A lysine on one strand of the target sits at the center of this site, held by two tyrosines, an aspartate and a threonine of an antibody Fv. The target is a Planctomycetota protein containing a transcription-repair-coupling factor C-terminal domain. Every structure and effect described here is predicted, and none is measured.

Target sequence: MLEDELNDLFGRICPEVQKLLELAEIRILASAAGMRAITLNGNDIVFSLEKDNSKKVIDIFAKAPGKLRIPDPLTAYIRLESKYLEPDTICAVLRKMLRKKG

Starting antibody: VH: EVQLVESGGGLVQPGGSLRLSCAASGFTFSYLAMNWVRQAPGKGLEWVSYIKYGGNVKYYADSVKGRFTISRDNAKNSLYLQMNSLRAEDTAVYYCARDGTYDGGYITYYGLSYWGQGTLVTVSS VL: DIVMTQSPLSLPVTPGEPASISCRSSQSLQDSDGIHWLDWYLQKPGQSPQLLIYLASKRASGVPDRFSGSGSGTDFTLKISRVEAEDVGVYYCMQDQESTTFGQGTRLEIK

Structure prediction before any mutation:
């Protein structure tokens, strides 16, 4: 919806603006899922949770592509193979994982 | 009490197949990843395979890729290892091991926190 | 693959004395968060392995506090402050940062 409104007003959105909109969507989805921060650490995507993990958080990570580690109740790691650590791939993984249905 | 009980081991000829089972009880099986680890007689531990609790993510040691398939049935609290094209070097005790723990509604720690008793696979002509 | 090398491979100890087992990885296990995906396991004679230490330094439930783990980067150590007869067995380190691999084991024996 927002992207369509911008295209109508200003013509085609350039690739840089499109990437910013994708990142903004990820931030909104992560906040709705109870995640305070998402960072990269080597081959891991690291999720900082706003509160202790729960069944809902477990359900979000159940189908994520990668090995899950939870060293404490507020931190989750998804280990990806190094070939999947390209920025566009990571964004696609995050959007798919964080959207409410798969 | 937590229990993991392996079964399905036995004697098989090279090139043969076996299917190992691991029956889980005393914890929420569907919330924890599972591993197979093997130990050849008189030798050390060798990780074999991993399966995530949702069943969608599987990893294998290079030594077994293409020959072994890990699977799970969360409704039956069961873990499986299908072993095909068996070789003499696959002779070992096979353990299933629980990855992490689930307590109080949360996964709070990691490691191979509980191991079964193992089942012996002997590959010999 | 990350190769885990333990030393010594055999460790005879007099009861009541300390023991120290080294584990070295072929690649750094340290990441920017200070988390080390390194565990220690004990396999007592005739038994299945049991978890002793996880995340390099945290004791598993029920593990006596005479066991401690330390280290970072490529070098990790398991210490037993006062060895008891029940500590006999083979000790394995395990890395879980990239593909799970075990060290070759250290056999602790009472002399």
């Amino acid at each position: 919806m927002l992207e369509d409104e911008l295209n109508d007003l200003f013509g085609r959105i350039c690739p840089e603006v499109q990437k910013l909109l994708e990142l903004a969507e990820i931030r909104i989805l992560a906040s709705a899922a109870g995640m305070r921060a998402i960072t990269l650490n080597g081959n891991d995507i690291v999720f900082s949770l706003e509160k202790d993990n729960s069944k809902k958080v477990i359900d979000i990570f159940a189908k994520a592509p990668g090995k899950l580690r939870i060293p404490d109740p507020l931190t989750a790691y998804i280990r990806l193979e190094s070939k999947y650590l390209e920025p566009d791939t990571i964004c696609a993984v995050l959007r798919k994982m964080l959207r409410k249905k798969g | 009490e937590v229990q993991l009980v392996e079964s399905g081991g036995g004697l098989v000829q090279p090139g043969g197949s076996l299917r190992l089972s691991c029956a889980a009880s005393g914890f929420t099986f569907s919330y924890l990843a599972m591993n197979w680890v093997r130990q050849a007689p008189g030798k050390g531990l060798e990780w074999v395979s991993y399966i995530k609790y949702g069943g969608n993510v599987k990893y294998y040691a290079d030594s077994v890729k293409g020959r072994f398939t890990i699977s799970r049935d969360n409704a039956k609290n069961s873990l499986y290892l299908q072993m095909n094209s068996l070789r003499a070097e696959d002779t070992a005790v096979y353990y299933c091991a629980r990855d992490g723990t689930y307590d109080g509604g949360y996964i709070t720690y990691y490691g191979l926190s509980y191991w079964g008793q193992g089942t012996l696979v002997t590959v010999s002509s | 693959d990350i190769v885990m090398t333990q030393s010594p491979l055999s460790l005879p100890v007099t009861p009541g004395e300390p023991a120290s087992i080294s584990c070295r990885s072929s690649q750094s296990l340290q990441d920017s968060d200070g988390i080390h995906w390194l565990d220690w396991y004990l396999q007592k004679p005739g038994q299945s392995p049991q978890l002793l230490i996880y995340l390099a330094s945290k004791r598993a439930s029920g593990v006596p506090d005479r066991f401690s783990g330390s280290g970072s980067g490529t070098d990790f150590t398991l210490k037993i402050s006062r060895v008891e007869a029940e500590d006999v067995g083979v000790y394995y380190c395990m890395q879980d940062q990239e593909s799970t691999t075990f060290g070759q084991g250290t056999r602790l024996e009472i002399k």

Numbering runs sequentially along each chain, without an antibody scheme. Antibody residues are marked heavy or light, and all others belong to the target. The lysine is Lys67, and light Asp96 forms salt bridges with both it and Arg69. Nearby, the heavy chain covers Ile58 on a helix.

What does light Glu98Leu do in CDR-L3?

It brings a large predicted gain. The glutamate only grazes Arg79, whereas leucine rests against Arg79 and Glu81, and heavy Tyr59 picks up a hydrogen bond to the Gly66 backbone. In this setting, a nonpolar side chain may fit better along the carbon stems of those charged residues. The swap is kept.

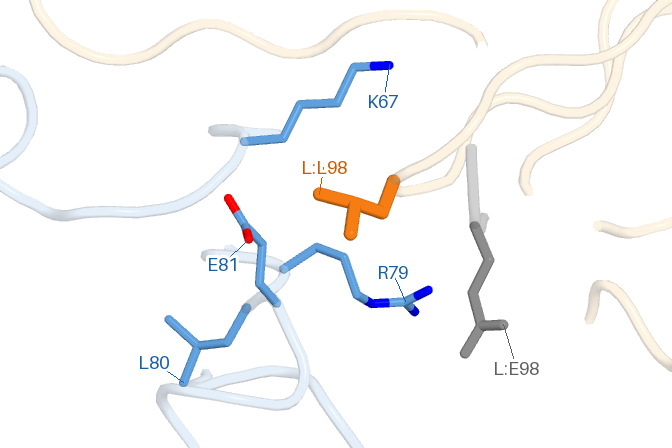
Light Glu98Leu near Arg79 and Glu81, with the old side chain gray, the new one orange and target residues blue. These views use one predicted model apiece and draw its polar contacts as dashes; the description keeps to bonds found in a majority of the models.

How does heavy Tyr106Glu + Thr108Leu + Tyr109Leu fare in CDR-H3?

Predicted binding is stronger, and this mutant becomes the best design so far. Heavy Leu108 lies against Asp72 and Pro73, where threonine hardly reached Ile70. Heavy Leu109 keeps the tyrosine's contacts with Arg69 and Ile70, including a backbone hydrogen bond to the latter, and adds Ile58 and Leu68. Heavy Glu106 stays on Pro73 but puts its negative charge near Asp52. Extra hydrophobic contact plausibly outweighs that repulsion, although no single swap can take the credit.

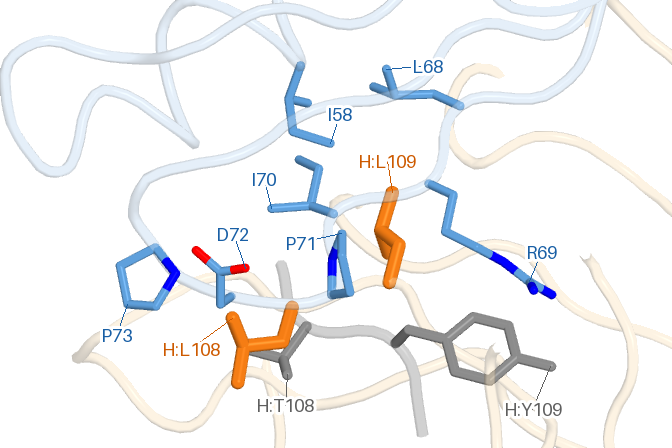
Heavy Thr108Leu and Tyr109Leu with Ile58 and the stretch from Leu68 to Pro73.

What happens with heavy Tyr50Glu + light Leu98Val?

The pair is computed to be unfavorable and is dropped. Heavy Glu50, in CDR-H2, trades ring packing against Lys67 for a salt bridge. The shorter light Val98 retains Glu81 but loses Gly66 and Lys67, including a backbone hydrogen bond to the lysine. Charged groups must shed water to pair, so the new bridge may not repay the lost packing.

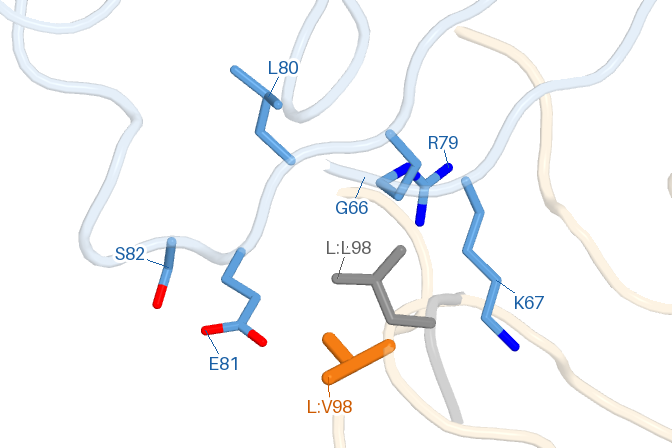
Light Leu98Val beside Gly66, Lys67 and Glu81.

And light Gln30Thr + Leu55Met?

Predicted binding is weaker, so neither swap stays. In CDR-L1, light Gln30 hydrogen-bonds to the backbone of Asn41 and Asn43, while threonine finds no lasting contact. In CDR-L2, light Met55 keeps the leucine's contact with Pro71 but not with Arg69, which also loses its salt bridge to light Asp39. Either set of losses could be responsible.

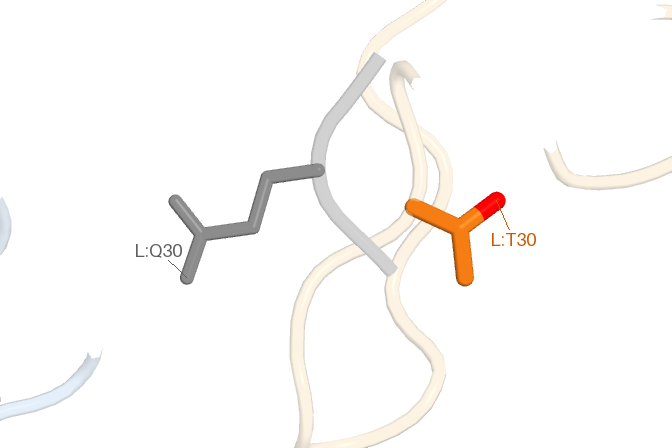
Light Gln30Thr, with no target residue near enough to draw.

What comes of heavy Leu109Asn + light Leu98Gly?

The result is a large predicted loss, and both leucines remain. Heavy Asn109 preserves the backbone bond to Ile70 but gives up Ile58 and Leu68, nonpolar partners poorly suited to an amide. Light Gly98, lacking a side chain, merely brushes Lys67 and Arg79. Packing thins in two places at once, so the cost cannot be divided between them.

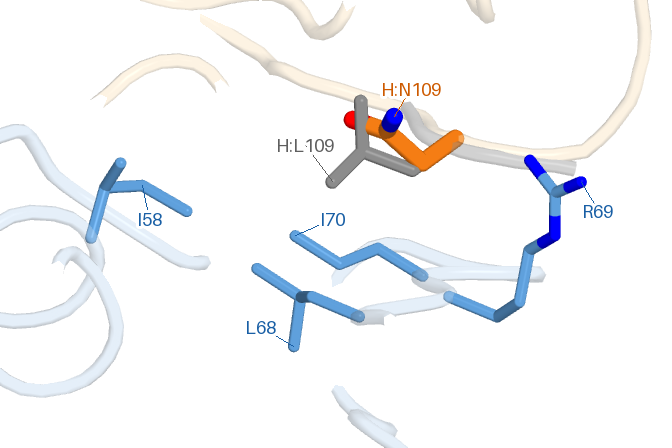
Heavy Leu109Asn with Ile58, Leu68, Arg69 and Ile70.

How does heavy Tyr50His + heavy Leu109Ile + light Leu98Asn compare with the best design so far?

Predicted binding is much weaker, and the mutant is set aside. It cannot be placed reliably on the target, so its contacts are unknown. Two of the replaced residues lay against Lys67, and the third reached Ile58 and Leu68. Disturbing both patches may be too much, but this does not show that isoleucine alone would be harmful.

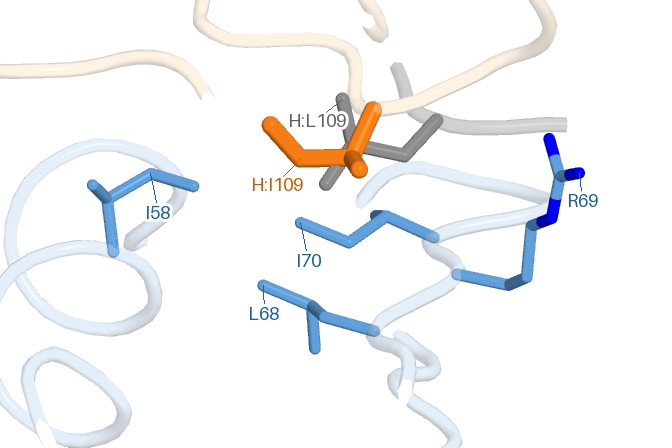
Heavy Leu109Ile shown with Ile58 and Leu68 through Ile70.

What is the effect of heavy Lys52Arg + Leu108Tyr?

Predicted binding is about the same, and the swaps are not adopted. Like lysine, heavy Arg52 donates hydrogen bonds from CDR-H2 to the backbone of Phe61, Ala64 and Gly66, and it also reaches Leu68. Heavy Tyr108 covers Asp72 and Pro73 as leucine does. Each replacement appears able to do its predecessor's job.

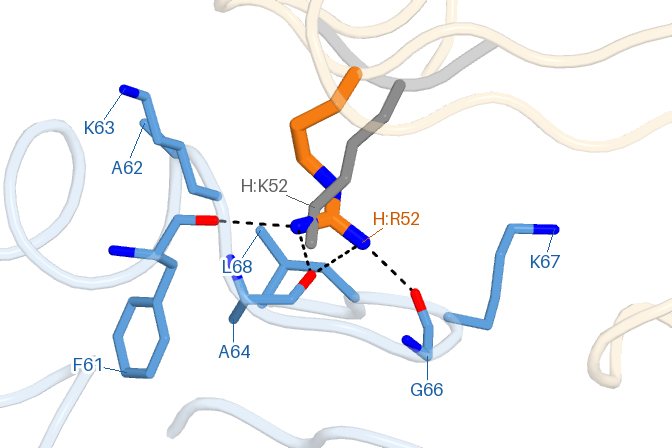
Heavy Lys52Arg among Phe61, Ala64, Gly66 and Leu68.

What about heavy Ile107Val + Leu109Pro?

This pair is computed to be strongly unfavorable and is discarded. No dependable bound arrangement emerges. Beforehand, heavy Ile107 lies along Ser54, Lys55 and Ile58 on the helix, and heavy Leu109 pairs its backbone with Ile70. Proline has no amide hydrogen and restricts backbone shape, so it could break that pairing, though the smaller valine may contribute too.

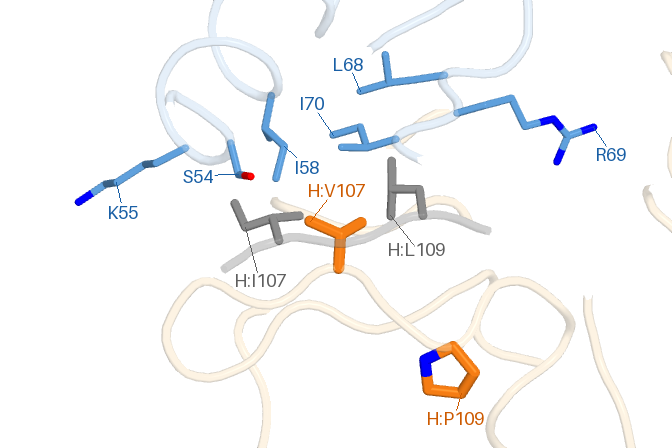
Heavy Ile107Val and Leu109Pro with Ser54, Lys55, Ile58 and Ile70.

Where does heavy Tyr53Met + light Asp31Asn lead?

It leads to a predicted gain, and both swaps are carried forward. Heavy Met53 still sits against Ile58 and Ala62, without the tyrosine's hydrogen bonds or its contact with Leu68. Meanwhile, heavy Gly54 and heavy Asn56 gain hydrogen bonds to the backbone of Ala62 and Lys63, respectively, so flexible methionine may let CDR-H2 settle closer. Light Asp31 had no stable contact, and the neutral asparagine skims Asn41 through Asp44 and Arg79, perhaps approaching Asp44 more easily. The two contributions cannot be separated.

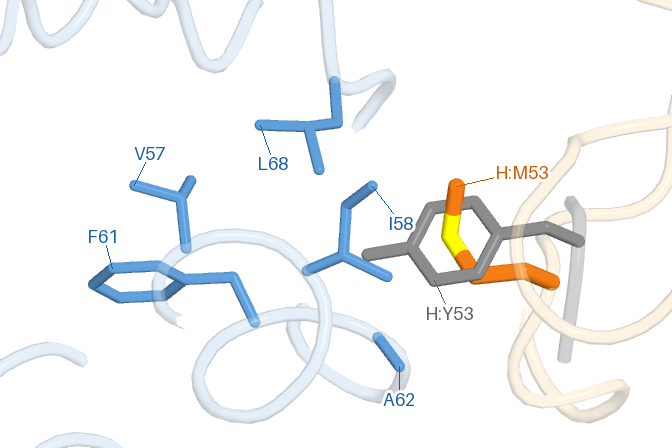
Heavy Tyr53Met next to Ile58, Ala62 and Leu68.

How does heavy Tyr110Val + light Asp33Asn + light Leu98Glu turn out?

There is little predicted change, and the best design so far stands. Heavy Val110 in CDR-H3 loosens the contact with Pro71, while light Asn33 in CDR-L1 exchanges a faint touch on Asn41 for a hydrogen bond to Tyr77. Light Glu98 loses all the leucine's steady contacts. The contacts do not explain why undoing an earlier large gain costs so little. The interface may by now depend less on that leucine.

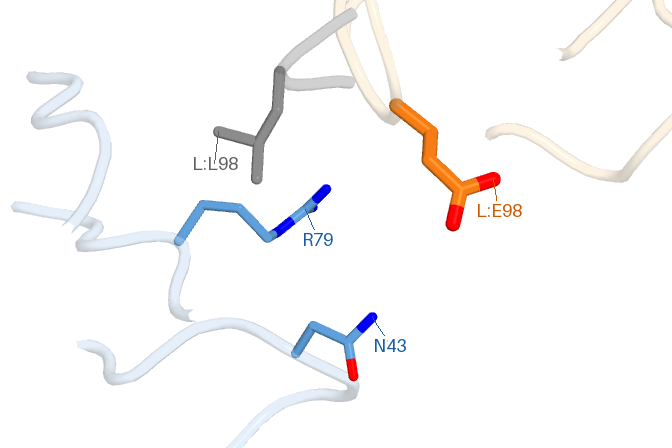
Light Leu98Glu with Asn43 and Arg79.

What if the swaps are just heavy Tyr110Val + light Asp33Asn?

Predicted binding again holds level, and neither is kept. Here heavy Val110 rests on Pro71 as the tyrosine does, and light Asn33, like the aspartate, scarcely meets Asn41. The aromatic ring seems dispensable. Since this mutant differs from the previous one only at light 98, leucine shows no clear advantage over glutamate in this background.

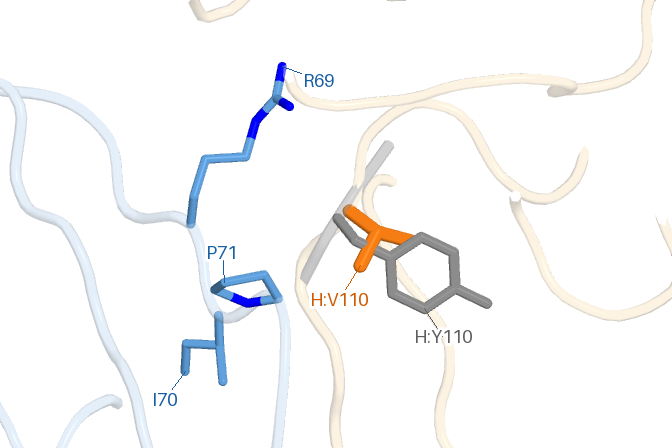
Heavy Tyr110Val beside Arg69, Ile70 and Pro71.

What does light Asp33Asn do alone?

It is computed to be neutral and is left out. The aspartate's marginal contact with Asn41 gives way to no persistent contact at all, which suggests that charge matters little at this edge of the interface.

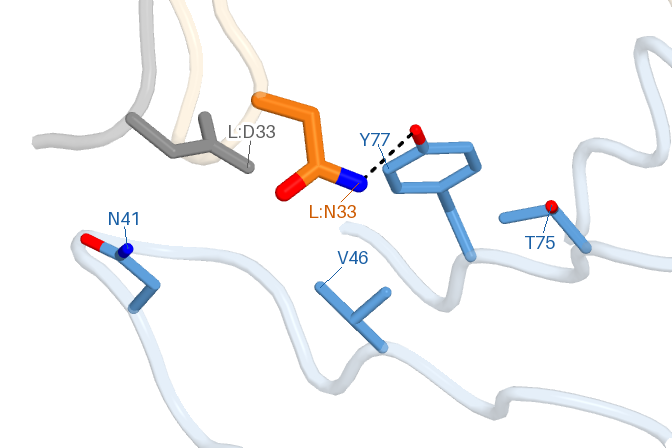
Light Asp33Asn with Asn41 and Tyr77.

How does the design respond to heavy Tyr102Glu in CDR-H3?

Predicted binding hardly moves, so tyrosine stays. Its ring only just reaches Lys55, and glutamate makes no lasting contact. An opposite charge in the neighborhood is evidently not enough to make a salt bridge.

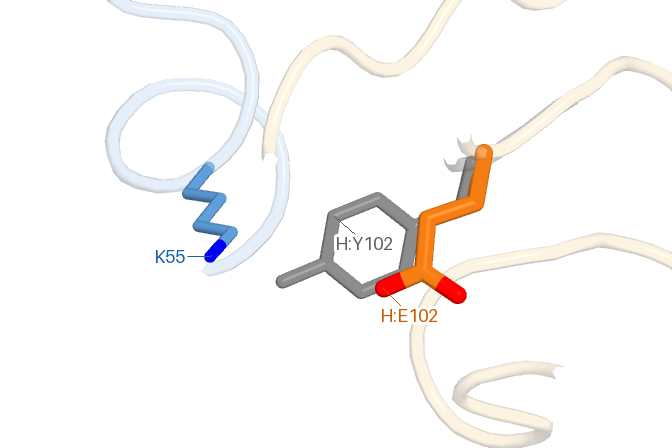
Heavy Tyr102Glu and Lys55.

What follows from heavy Val57Leu + heavy Tyr110Val + light Asp33Asn?

Neither a gain nor a loss is predicted, and the mutant is not retained. Heavy Leu57 in CDR-H2 leans on Gly66, where valine only skirted the loop from Lys63 to Gly66. Heavy Val110 keeps Pro71, and light Asn33 meets Asn41. Those two swaps were already neutral together, so the added leucine contact seems to be worth little.

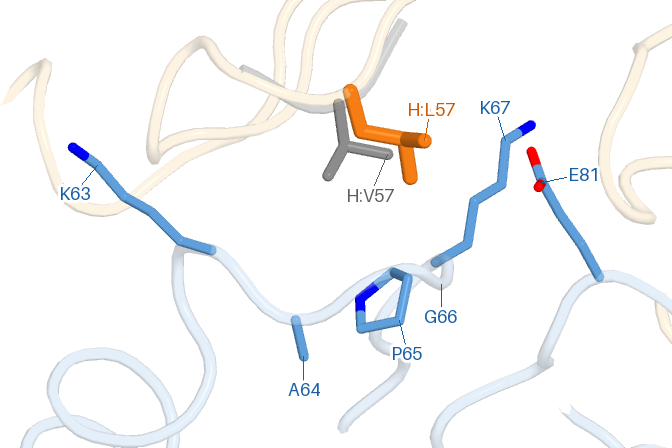
Heavy Val57Leu by the loop from Lys63 to Gly66.

What does heavy Tyr50Phe + Leu108Ile do?

It gives a predicted loss and is rejected. Heavy Phe50 still lies against Lys67, though without a hydroxyl, and heavy Tyr59 loses its hydrogen bond to Glu81. Heavy Ile108, branched nearer the backbone than leucine, shifts from Asp72 and Pro73 to Pro71 and Asp72. Other contacts are gained, so the cause is unclear, and either the hydroxyl or the branching could matter.

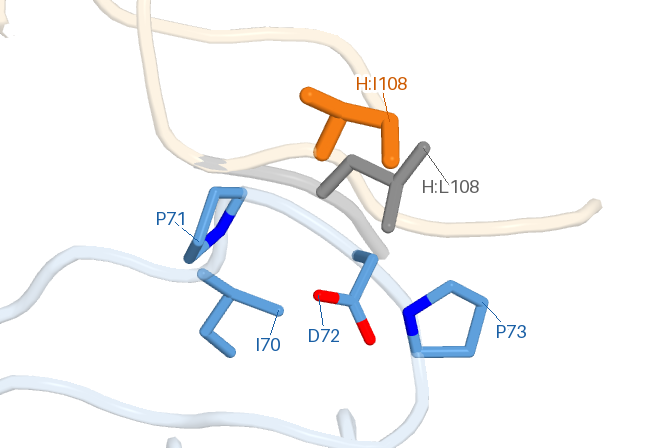
Heavy Leu108Ile with Pro71, Asp72 and Pro73.

Which design is best overall?

It combines heavy Tyr53Met + Tyr106Glu + Thr108Leu + Tyr109Leu with light Asp31Asn + Glu98Leu. Its predicted binding is much stronger than that of the starting antibody, and its interface is modelled with confidence.

Final antibody: VH: EVQLVESGGGLVQPGGSLRLSCAASGFTFSYLAMNWVRQAPGKGLEWVSYIKMGGNVKYYADSVKGRFTISRDNAKNSLYLQMNSLRAEDTAVYYCARDGTYDGGEILLYGLSYWGQGTLVTVSS VL: DIVMTQSPLSLPVTPGEPASISCRSSQSLQNSDGIHWLDWYLQKPGQSPQLLIYLASKRASGVPDRFSGSGSGTDFTLKISRVEAEDVGVYYCMQDQLSTTFGQGTRLEIK

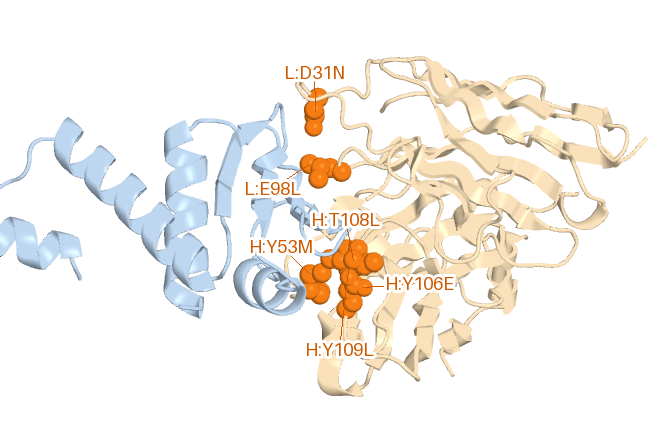
The whole final complex, with the target pale blue, the antibody pale orange and side chains that differ from the start as orange spheres.

What does this target want from a binder?

The predictions favor nonpolar packing combined with hydrogen bonds to the target's backbone. At heavy 109, leucine spans Ile58 and Leu68 while its backbone pairs with Ile70. Heavy Ile107 and heavy Met53 also cover the helix, and leucine or tyrosine at heavy 108 covers Asp72 and Pro73. Heavy 52 suits a long, positive donor, lysine or arginine, facing the backbone of Phe61, Ala64 and Gly66.

Around Lys67 and Arg69, the favored design keeps heavy Tyr50 and salt bridges from light Asp96 and light Asp39, although those two acids are never varied. Leucine at light 98 brings a large predicted gain at first but proves replaceable in a later background. Heavy 57, 102 and 110 and light 33 tolerate the swaps tried.

The predictions argue against asparagine or proline at heavy 109, replacing heavy Tyr50, and giving up packing around Lys67 and Arg69. Each of these warnings comes from mutants with several swaps, so it applies most firmly to the combinations tried.